Antibody variants against a Bacteroidales DUF3037 protein

Our target was a DUF3037 domain-containing protein from Bacteroidales: MQGKHLYEYAVIRLVPKVEREEFFNVGVILFSKKANFIKSVCLVNEEKLKLYVSEVDRELVFAHLDVFNKICSGSKDGGPIAQLDVPERFRWLTAVRSSCIQTSRPHAGFSDDLDRTLERLFKELVL

We started from this antibody Fv: VH: QITLKESGPTLVKPTQTLTLTCTFSGFGLLLINEKVSWIRQPPGKALEWLASINSRDIKYYNPSLKSRLTVTKDTSKNQVVLTMTNMDPVDTATYYCARLLNNPLDYWGQGTLVTVSS VL: DIQMTQSPSSLSTSVGDRVTITCRASQDIRYWLAWYQQKPGKAPKLLIYDATHLYSGVASRFSGSGSGTDFTFTISSLQPEDVATYFCQQSYSNPLTFGQGTKLEIK

Predicted structure:
Amino acid sequence: MQGKHLYEYAVIRLVPKVEREEFFNVGVILFSKKANFIKSVCLVNEEKLKLYVSEVDRELVFAHLDVFNKICSGSKDGGPIAQLDVPERFRWLTAVRSSCIQTSRPHAGFSDDLDRTLERLFKELVL
Amino acid sequence: QITLKESGPTLVKPTQTLTLTCTFSGFGLLLINEKVSWIRQPPGKALEWLASINSRDIKYYNPSLKSRLTVTKDTSKNQVVLTMTNMDPVDTATYYCARLLNNPLDYWGQGTLVTVSS
Amino acid sequence: DIQMTQSPSSLSTSVGDRVTITCRASQDIRYWLAWYQQKPGKAPKLLIYDATHLYSGVASRFSGSGSGTDFTFTISSLQPEDVATYFCQQSYSNPLTFGQGTKLEIK
């Protein structure tokens, strides 16, 4: 395993109504401590979104995903959490919460190309 | 696989409006953190970012040029269009479109030279 | 606007030599810096993003370091195909801004 990076990934979930305990996947976040790497890729399938009851506020969903991605990238306009270190941002983003945007628990793996691994996971789990 | 290509006039007279089209393939400008950007490079000078547009039609403009720029998209045609009004000889440059995924410009078109002269 | 200043503006060196190019930001941009290679008549090519991350498919002789305001781009052993202009770009704050470039030539 020389030249490979230990990573953790989580699936990003849209939870239209928390009380129903229903969700679908809208992205992947990938983190590697040693590589100081954190990156997410997100896509909302609009046809899946339409299948959930009209209680889903589309603008609220995209606003939460925007904040998620700003924190993930460490954006200047992502607030105080976006200014934290990469490991702290990953732990915050994958923490359990009551929100329309949640994640799975983190899963570990090894990769020699983290960008390519993220792309593969996104295709397998979201597309 | 991912490609972008600029098309439009190569010669424009002062005061005229420039319209450039970026046609792309290998991606659809559908990802939340994906943008198409316009950048220009005057001969022998630094690159200058002009505008970007994302998958949700949010537009970003260089403040120094904002009054002259409009960027639009048609994702059904995989196209992004830049319009720049009141062209001047100082606007002579190679114009590029490029994909921005999160923060780097990872794929660039070949560029098109636009000359502004009478 | 965030000014990006590169040094040197040009550099002539020999195949196999170590090349170092620096980029300074006018304010703290954390790690939001990319390095590009541009050959004459061609579009820029991304080499490094987030200051230190080698882009997929880029040769391992290229590397980047630094954070905050001071950044370094290094070619560990110059090859003939590395003749190009190299420039940095910040993405911390709009407008996105670029360094003026460093023209690299072989003696």
């Amino acid at each position: 395993m020389q030249g490979k990076h230990l990573y953790e990934y989580a699936v990003i979930r849209l939870v239209p109504k928390v009380e129903r305990e229903e969700f679908f996947n809208v992205g992947v976040i990938l983190f590697s401590k040693k590589a100081n790497f954190i990156k997410s890729v997100c896509l909302v399938n609009e046809e899946k979104l339409k299948l959930y009851v009209s209680e889903v506020d589309r603008e609220l969903v995209f606003a939460h995903l925007d904040v998620f991605n700003k924190i993930c990238s460490g954006s200047k306009d992502g607030g105080p959490i976006a200014q934290l270190d990469v490991p702290e941002r990953f732990r915050w983003l994958t923490a359990v919460r009551s929100s329309c945007i949640q994640t799975s628990r983190p899963h570990a793996g090894f990769s020699d190309d983290l960008d390519r691994t993220l792309e593969r996971l996104f295709k397998e789990l979201v597309l | 696989q991912i490609t972008l290509k600029e098309s439009g006039p190569t010669l424009v007279k002062p005061t005229q409006t420039l319209t450039l089209t970026c046609t792309f393939s290998g991606f659809g400008l559908l990802l939340i953190n994906e943008k198409v950007s316009w950048i220009r490079q005057p001969p022998g000078k630094a690159l200058e970012w002009l505008a970007s547009i994302n998958s949700r039609d949010i537009k970003y403009y260089n403040p120094s040029l904002k009054s002259r720029l409009t960027v639009t998209k048609d994702t059904s045609k995989n196209q992004v269009v830049l319009t720049m009004t009141n062209m001047d000889p100082v606007d002579t440059a190679t114009y590029y479109c490029a994909r921005l995924l999160n923060n780097p410009l990872d794929y660039w078109g070949q560029g098109t030279l636009v000359t502004v002269s009478s | 606007d965030i000014q990006m200043t590169q040094s040197p503006s040009s550099l002539s060196t020999s195949v196999g030599d170590r090349v170092t190019i620096t980029c300074r930001a006018s304010q703290d941009i954390r790690y939001w810096l990319a390095w590009y290679q541009q050959k004459p008549g061609k579009a820029p090519k991304l080499l490094i993003y987030d200051a230190t991350h080698l882009y997929s498919g880029v040769a391992s002789r290229f590397s980047g370091s630094g954070s905050g305001t001071d950044f370094t781009f290094t070619i560990s052993s110059l090859q003939p195909e590395d003749v190009a202009t190299y420039f940095c770009q910040q993405s911390y704050s709009n407008p996105l801004t670029f360094g003026q470039g460093t023209k690299l030539e072989i003696k």

Every structure and effect here was predicted, and none was measured. Numbering runs sequentially along each chain, with H: marking the heavy chain, L: the light chain and no prefix the target.

1. We began with H:R56K in CDR-H2, where the arginine lay against F62 and formed a salt bridge with D66 on a target helix. In this variant, the predicted hold on the target was far weaker, so arginine stayed. Lysine still reached F62 but lost the bridge. Positive charge alone was apparently not enough, perhaps because pairing with D66 needed arginine's longer reach and broad tip.

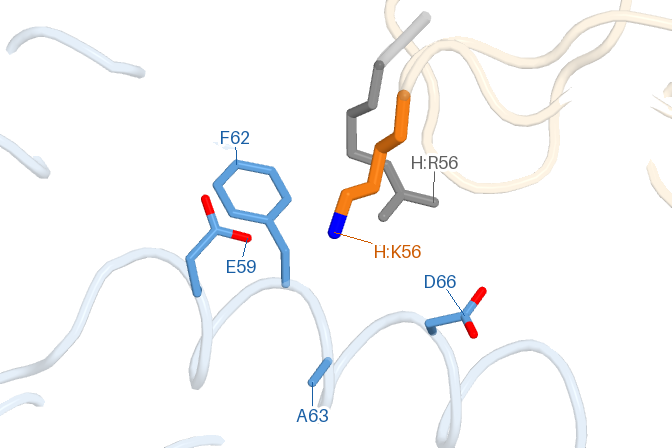
H:R56K beside F62 and D66, with the old side chain in gray, the new one in orange and target residues in blue. These views use one predicted model apiece and draw its polar contacts as dashes; a bond that most other predictions lack is treated as absent in the text.

2. Next came L:R30Y in CDR-L1. This arginine hydrogen-bonded to Q83 and the backbone of G74 and A82, although it sat near the positively charged R89. With tyrosine, the modelled complex seemed more loosely bound, and the change was dropped. The ring only grazed Q83. Losing the hydrogen bonds probably outweighed any relief from charge repulsion.

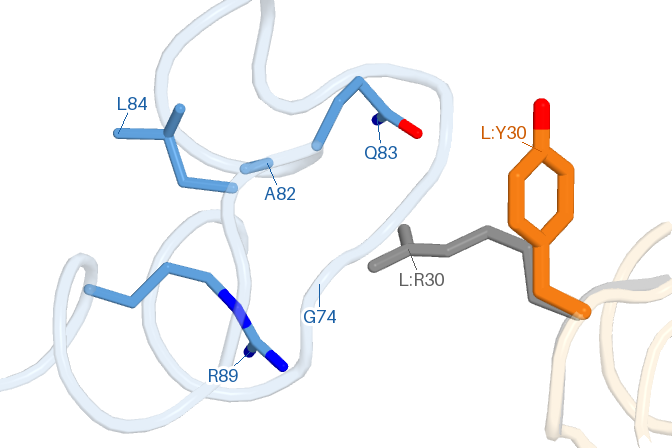
L:R30Y with G74, A82, Q83 and R89.

3. This candidate paired H:I32S in CDR-H1 with L:S93I in CDR-L3. The isoleucine nestled against C42, F62 and L65, its backbone hydrogen-bonded to that of C42, while the serine just brushed K76. The result was predicted to be a far looser binder than the starting design, and was set aside. It could not be placed reliably on the target. Stripping away a hydrophobic anchor was a plausible cause, but neither change was tested alone.

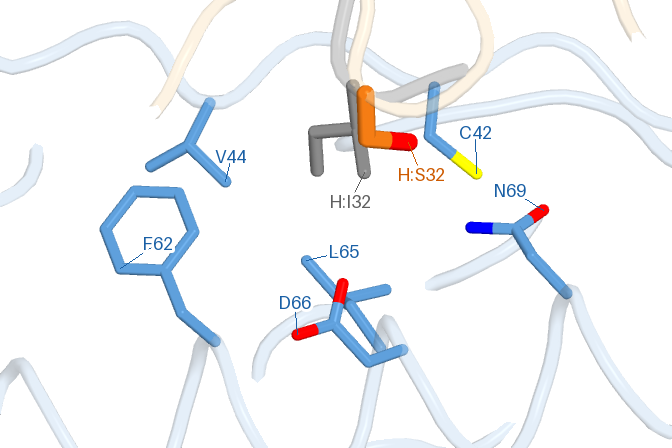
H:I32S laid onto the earlier design's pose, near C42, F62 and L65.

4. Back in CDR-L1, L:Y31S replaced a tyrosine that hydrogen-bonded to R89 and the backbone of S73. Carrying serine, the binder formed an interaction whose computed strength roughly matched that of the starting design, which we kept. Serine made no lasting contact, suggesting that the tyrosine's bonds brought little net benefit, as can happen when water is an equally good partner.

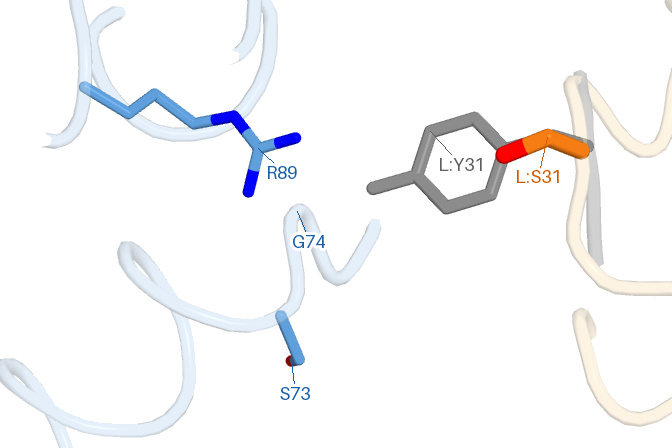
L:Y31S with S73, G74 and R89.

5. H:N33Q lengthened a CDR-H1 asparagine that hydrogen-bonded to the backbone of S40. Predicted binding after this change was better, making it the best design so far. Glutamine kept that bond, added others to S40, N69 and the backbone of C42, and rested against V41, C42 and N69. The extra methylene seemingly brought the amide within reach of more partners, although neighboring H:I32 lost touch with L65.

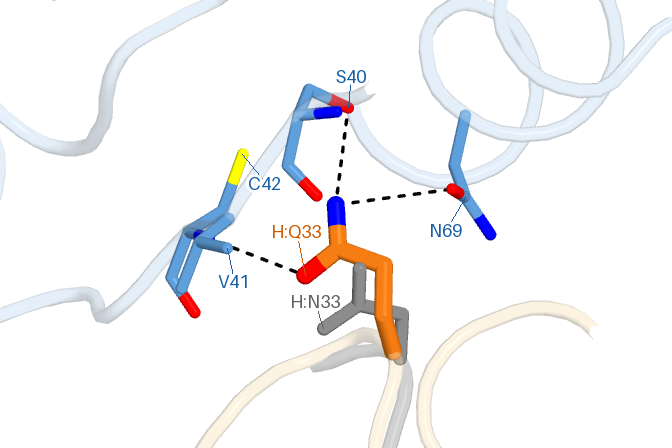
H:N33Q among S40, V41, C42 and N69.

6. On that background, L:W32F shrank a CDR-L1 ring that lay across S73, G74 and S75, where a target helix ran into a loop. In this variant, the modelled hold was stronger, and the change was carried forward. Phenylalanine covered only S73 and G74. Elsewhere, H:I32 regained L65, while L:Y31 lost its bond to S73. The smaller ring may have let the heavy chain settle more snugly.

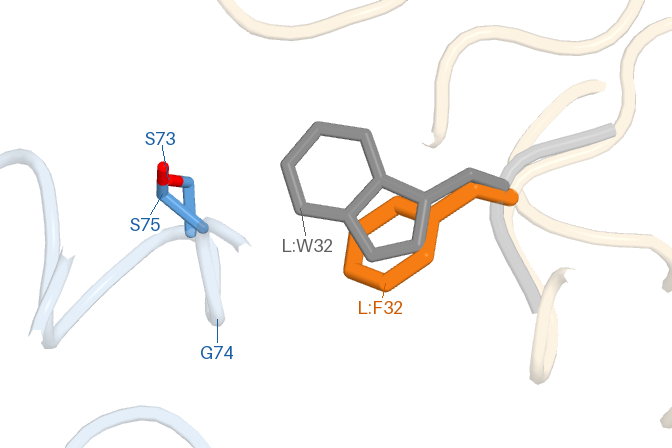
L:W32F beside S73, G74 and S75.

7. Then H:Q33G arrived together with L:Y55W in CDR-L2. The glutamine was bonded to S40 and C42 and lay against V41 and N69, while the tyrosine scarcely reached D115. With both changes, the predicted complex seemed more tightly bound, and it became the best design so far. Glycine gave up the glutamine's bonds and only skimmed N69, whereas tryptophan pressed against D115. Around them, H:L31 gained contact with L43 and H:I32 with N69, and H:N102 in CDR-H3 traded K39 and S40 for a hydrogen bond to N69. Glycine may have made room for its neighbors, or the larger ring may have helped, but we could not separate the two.

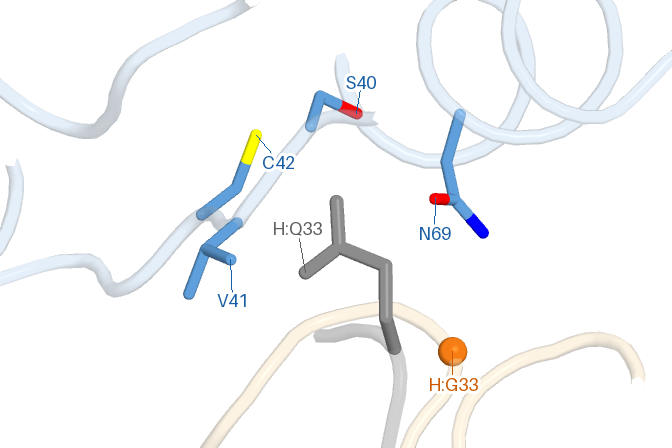
H:Q33G with S40, V41, C42 and N69.

8. L:Y31L revisited the CDR-L1 tyrosine, which was once again bonded to both R89 and the backbone of S73. This candidate was computed to be about as tight a binder as the best design so far, and was not adopted. Leucine lost those bonds and merely brushed N36. As with serine, the tyrosine's contacts appeared dispensable.

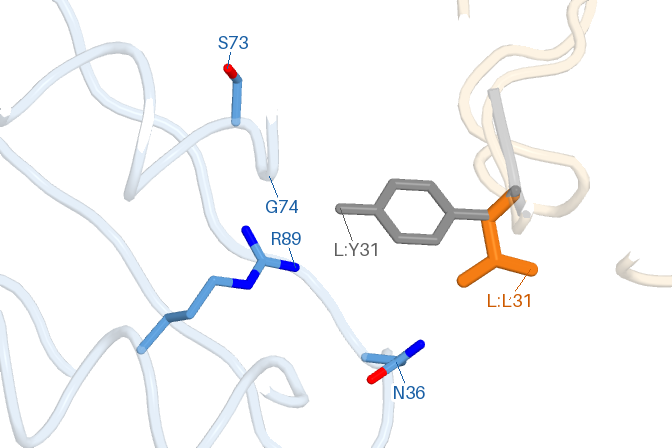
L:Y31L near N36, S73 and R89.

9. L:Y49L took us into the framework, to a tyrosine that leaned on D115 and hydrogen-bonded to it. Carrying leucine, the binder formed a weaker predicted interaction than the best design so far, so tyrosine remained. Leucine left D115 and made only glancing contact with K39, and H:N102 lost contact with S73. An aspartate is a natural partner for a hydroxyl, and the shorter, nonpolar side chain probably had nothing comparable to offer.

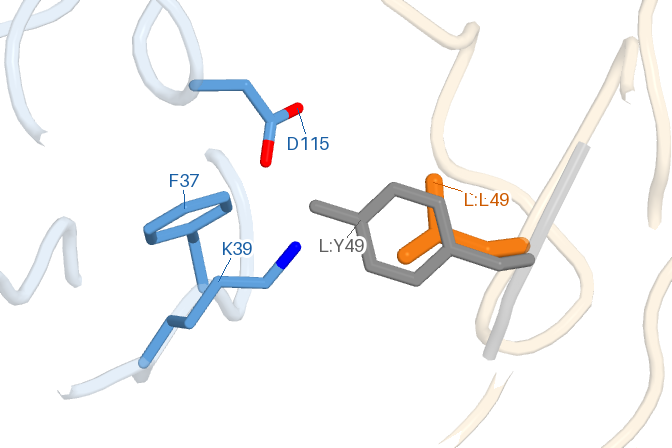
L:Y49L with F37, K39 and D115.

10. H:L31I moved the branch point of a CDR-H1 leucine that touched V41 and L43 on a target strand and F122 on a helix. Computed binding afterward was about on par with the best design so far, and we kept leucine. Isoleucine held on to V41 and L43 but not F122, so covering the strand was perhaps sufficient.

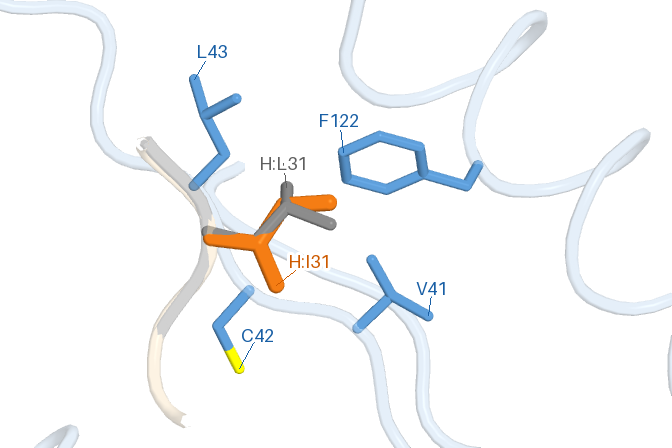
H:L31I beside V41, L43 and F122.

11. Next door, H:L30V shortened a leucine that rested on L43. In this variant, the expected hold on the target was essentially unchanged, and the change was not taken up. Valine also reached L43, so either hydrophobic side chain seemed able to do the job.

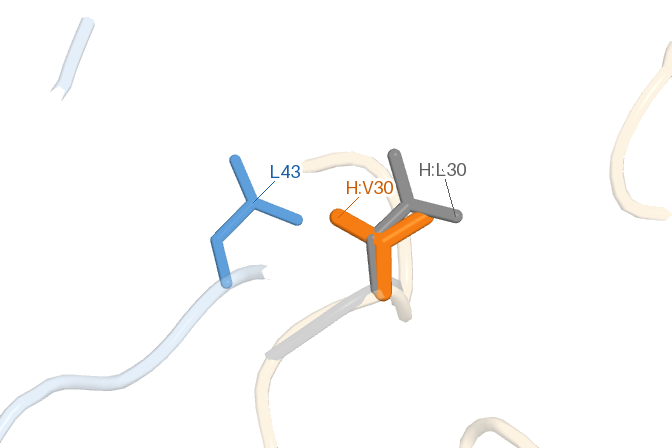
H:L30V beside L43.

12. H:R56V returned to the CDR-H2 arginine that touched F62 and paired with D66. With valine, the modelled complex seemed more loosely bound, and arginine was retained. Valine preserved the contact with F62 but could not form a salt bridge. Lysine had shown the same pattern, which pointed to the bridge as the likely value of this position.

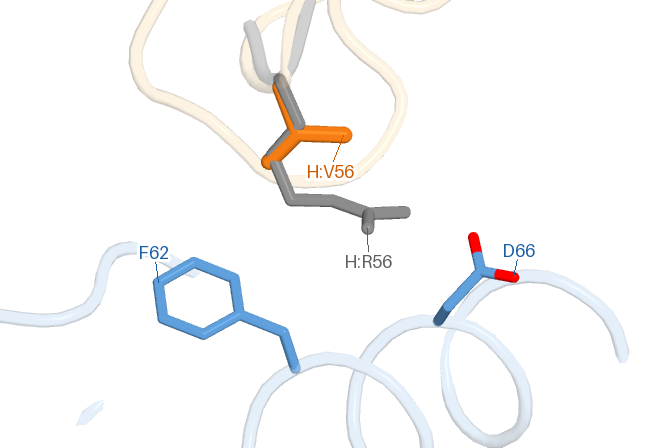
H:R56V with F62 and D66.

13. In CDR-L3, L:Y92N replaced a ring lying against K76 in a target loop. The resulting binder was predicted to be about as tight as the best design so far, which stayed in place. Asparagine hardly met K76. Resting against a flexible lysine presumably added little.

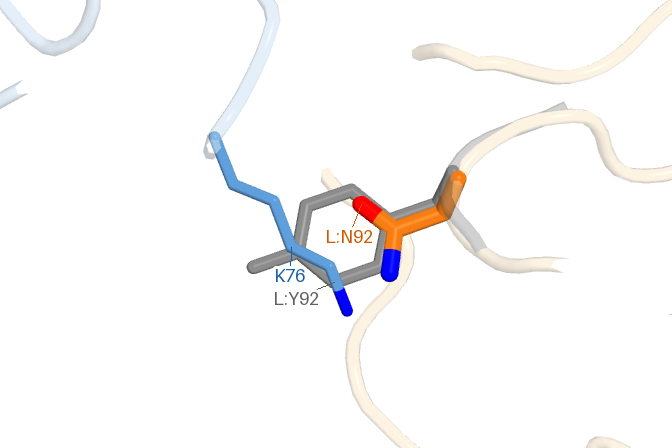
L:Y92N beside K76.

14. This candidate combined H:I32F with L:F32W. The isoleucine touched C42, F62, L65 and N69 and shared a backbone hydrogen bond with C42, while the light-chain phenylalanine sat on G74. Carrying both, the binder formed a far weaker computed interaction than the best design so far, and neither was kept. H:F32 preserved the backbone bond but exchanged N69 for D66, L:W32 spread over S73 to S75 again, and H:L31 lost L43. The added bulk may have unseated CDR-H1. However, tryptophan had already fared worse than phenylalanine at that light-chain position, so we could not blame H:I32F alone.

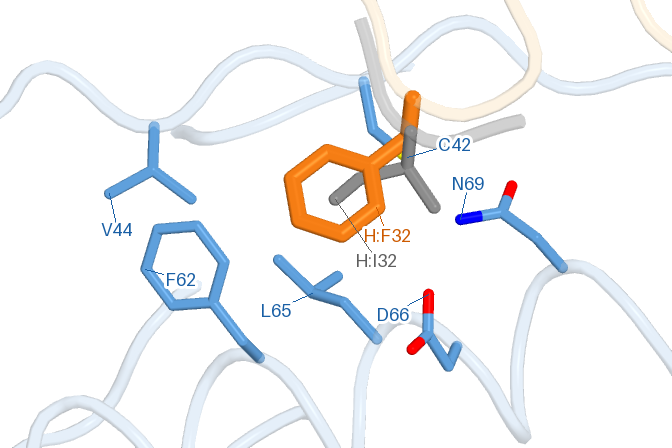
H:I32F among C42, F62, L65, D66 and N69.

15. H:L31V trimmed the CDR-H1 leucine that spanned V41, L43 and F122. Predicted binding after this change was roughly level with the best design so far, and leucine stayed. Like isoleucine, valine kept the strand contacts and gave up F122, again suggesting that F122 mattered little.

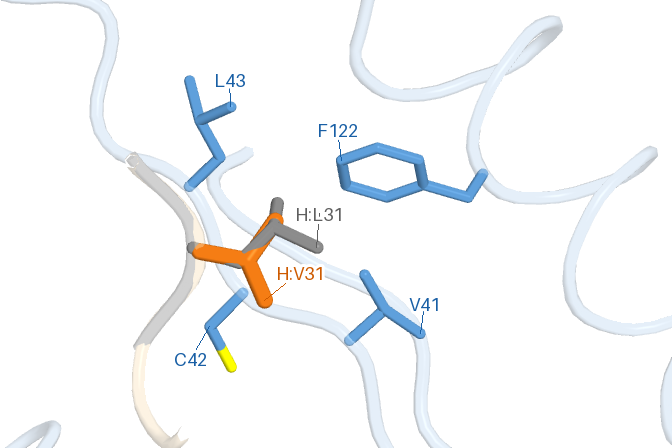
H:L31V with V41, L43 and F122.

16. L:R30K exchanged the CDR-L1 arginine, which now lay along Q83 and hydrogen-bonded to it and to the backbone of G74, still close to R89. In this variant, the modelled hold was about the same, so arginine remained. Lysine kept those hydrogen bonds, though it no longer lay along Q83, and H:N102 lost contact with S73. Set beside the tyrosine result, this suggested that the position needed a long hydrogen-bond donor.

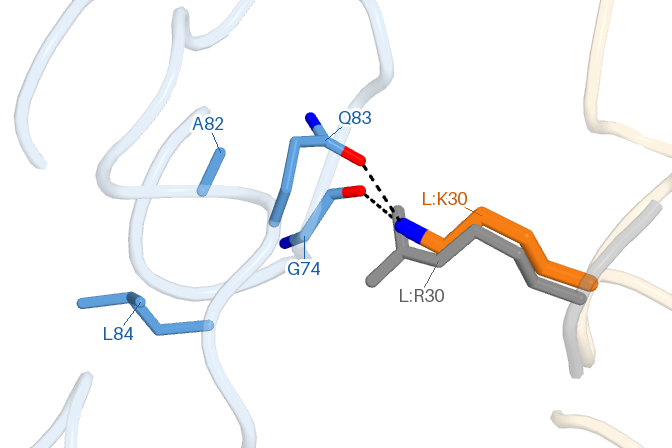
L:R30K near G74, A82 and Q83.

The best design overall was candidate 7, which differed from the start by H:N33G, L:W32F and L:Y55W. It was predicted to bind far better than the starting design, with a confidently modelled interface.

Its sequence was: VH: QITLKESGPTLVKPTQTLTLTCTFSGFGLLLIGEKVSWIRQPPGKALEWLASINSRDIKYYNPSLKSRLTVTKDTSKNQVVLTMTNMDPVDTATYYCARLLNNPLDYWGQGTLVTVSS VL: DIQMTQSPSSLSTSVGDRVTITCRASQDIRYFLAWYQQKPGKAPKLLIYDATHLWSGVASRFSGSGSGTDFTFTISSLQPEDVATYFCQQSYSNPLTFGQGTKLEIK

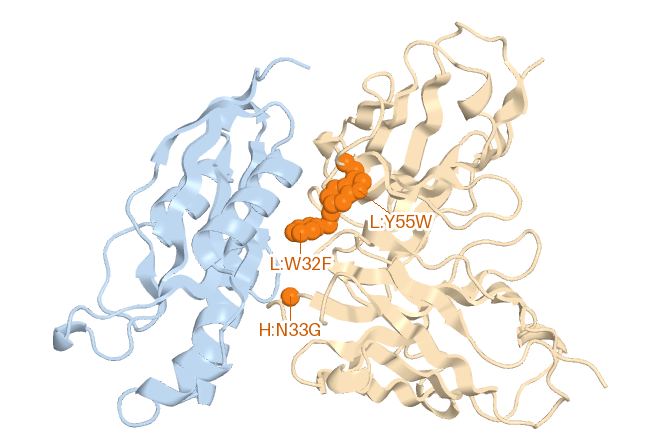
The whole final complex, with the target in pale blue, the binder in pale orange and the side chains that differ from the start as orange spheres.

So what did this target want from a binder? The predictions most clearly favored arginine at H:56 to pair with D66, tyrosine at L:49 to engage D115, and a long donor, arginine or lysine, at L:30 to reach G74 and Q83. They also favored isoleucine at H:32 against C42, F62 and L65, although that evidence came only from paired changes. Nearby, H:30 and H:31 accepted each aliphatic side chain tried against the target strand.

The preferred design also had phenylalanine at L:32 and, as a pair, glycine at H:33 with tryptophan at L:55. The tyrosines at L:31 and L:92 seemed replaceable despite their contacts. The things to avoid, by these predictions, were breaking the bridge to D66, giving up the hydrogen bonds at L:30 or L:49, putting tryptophan at L:32, and probably making H:32 either small and polar or large and aromatic.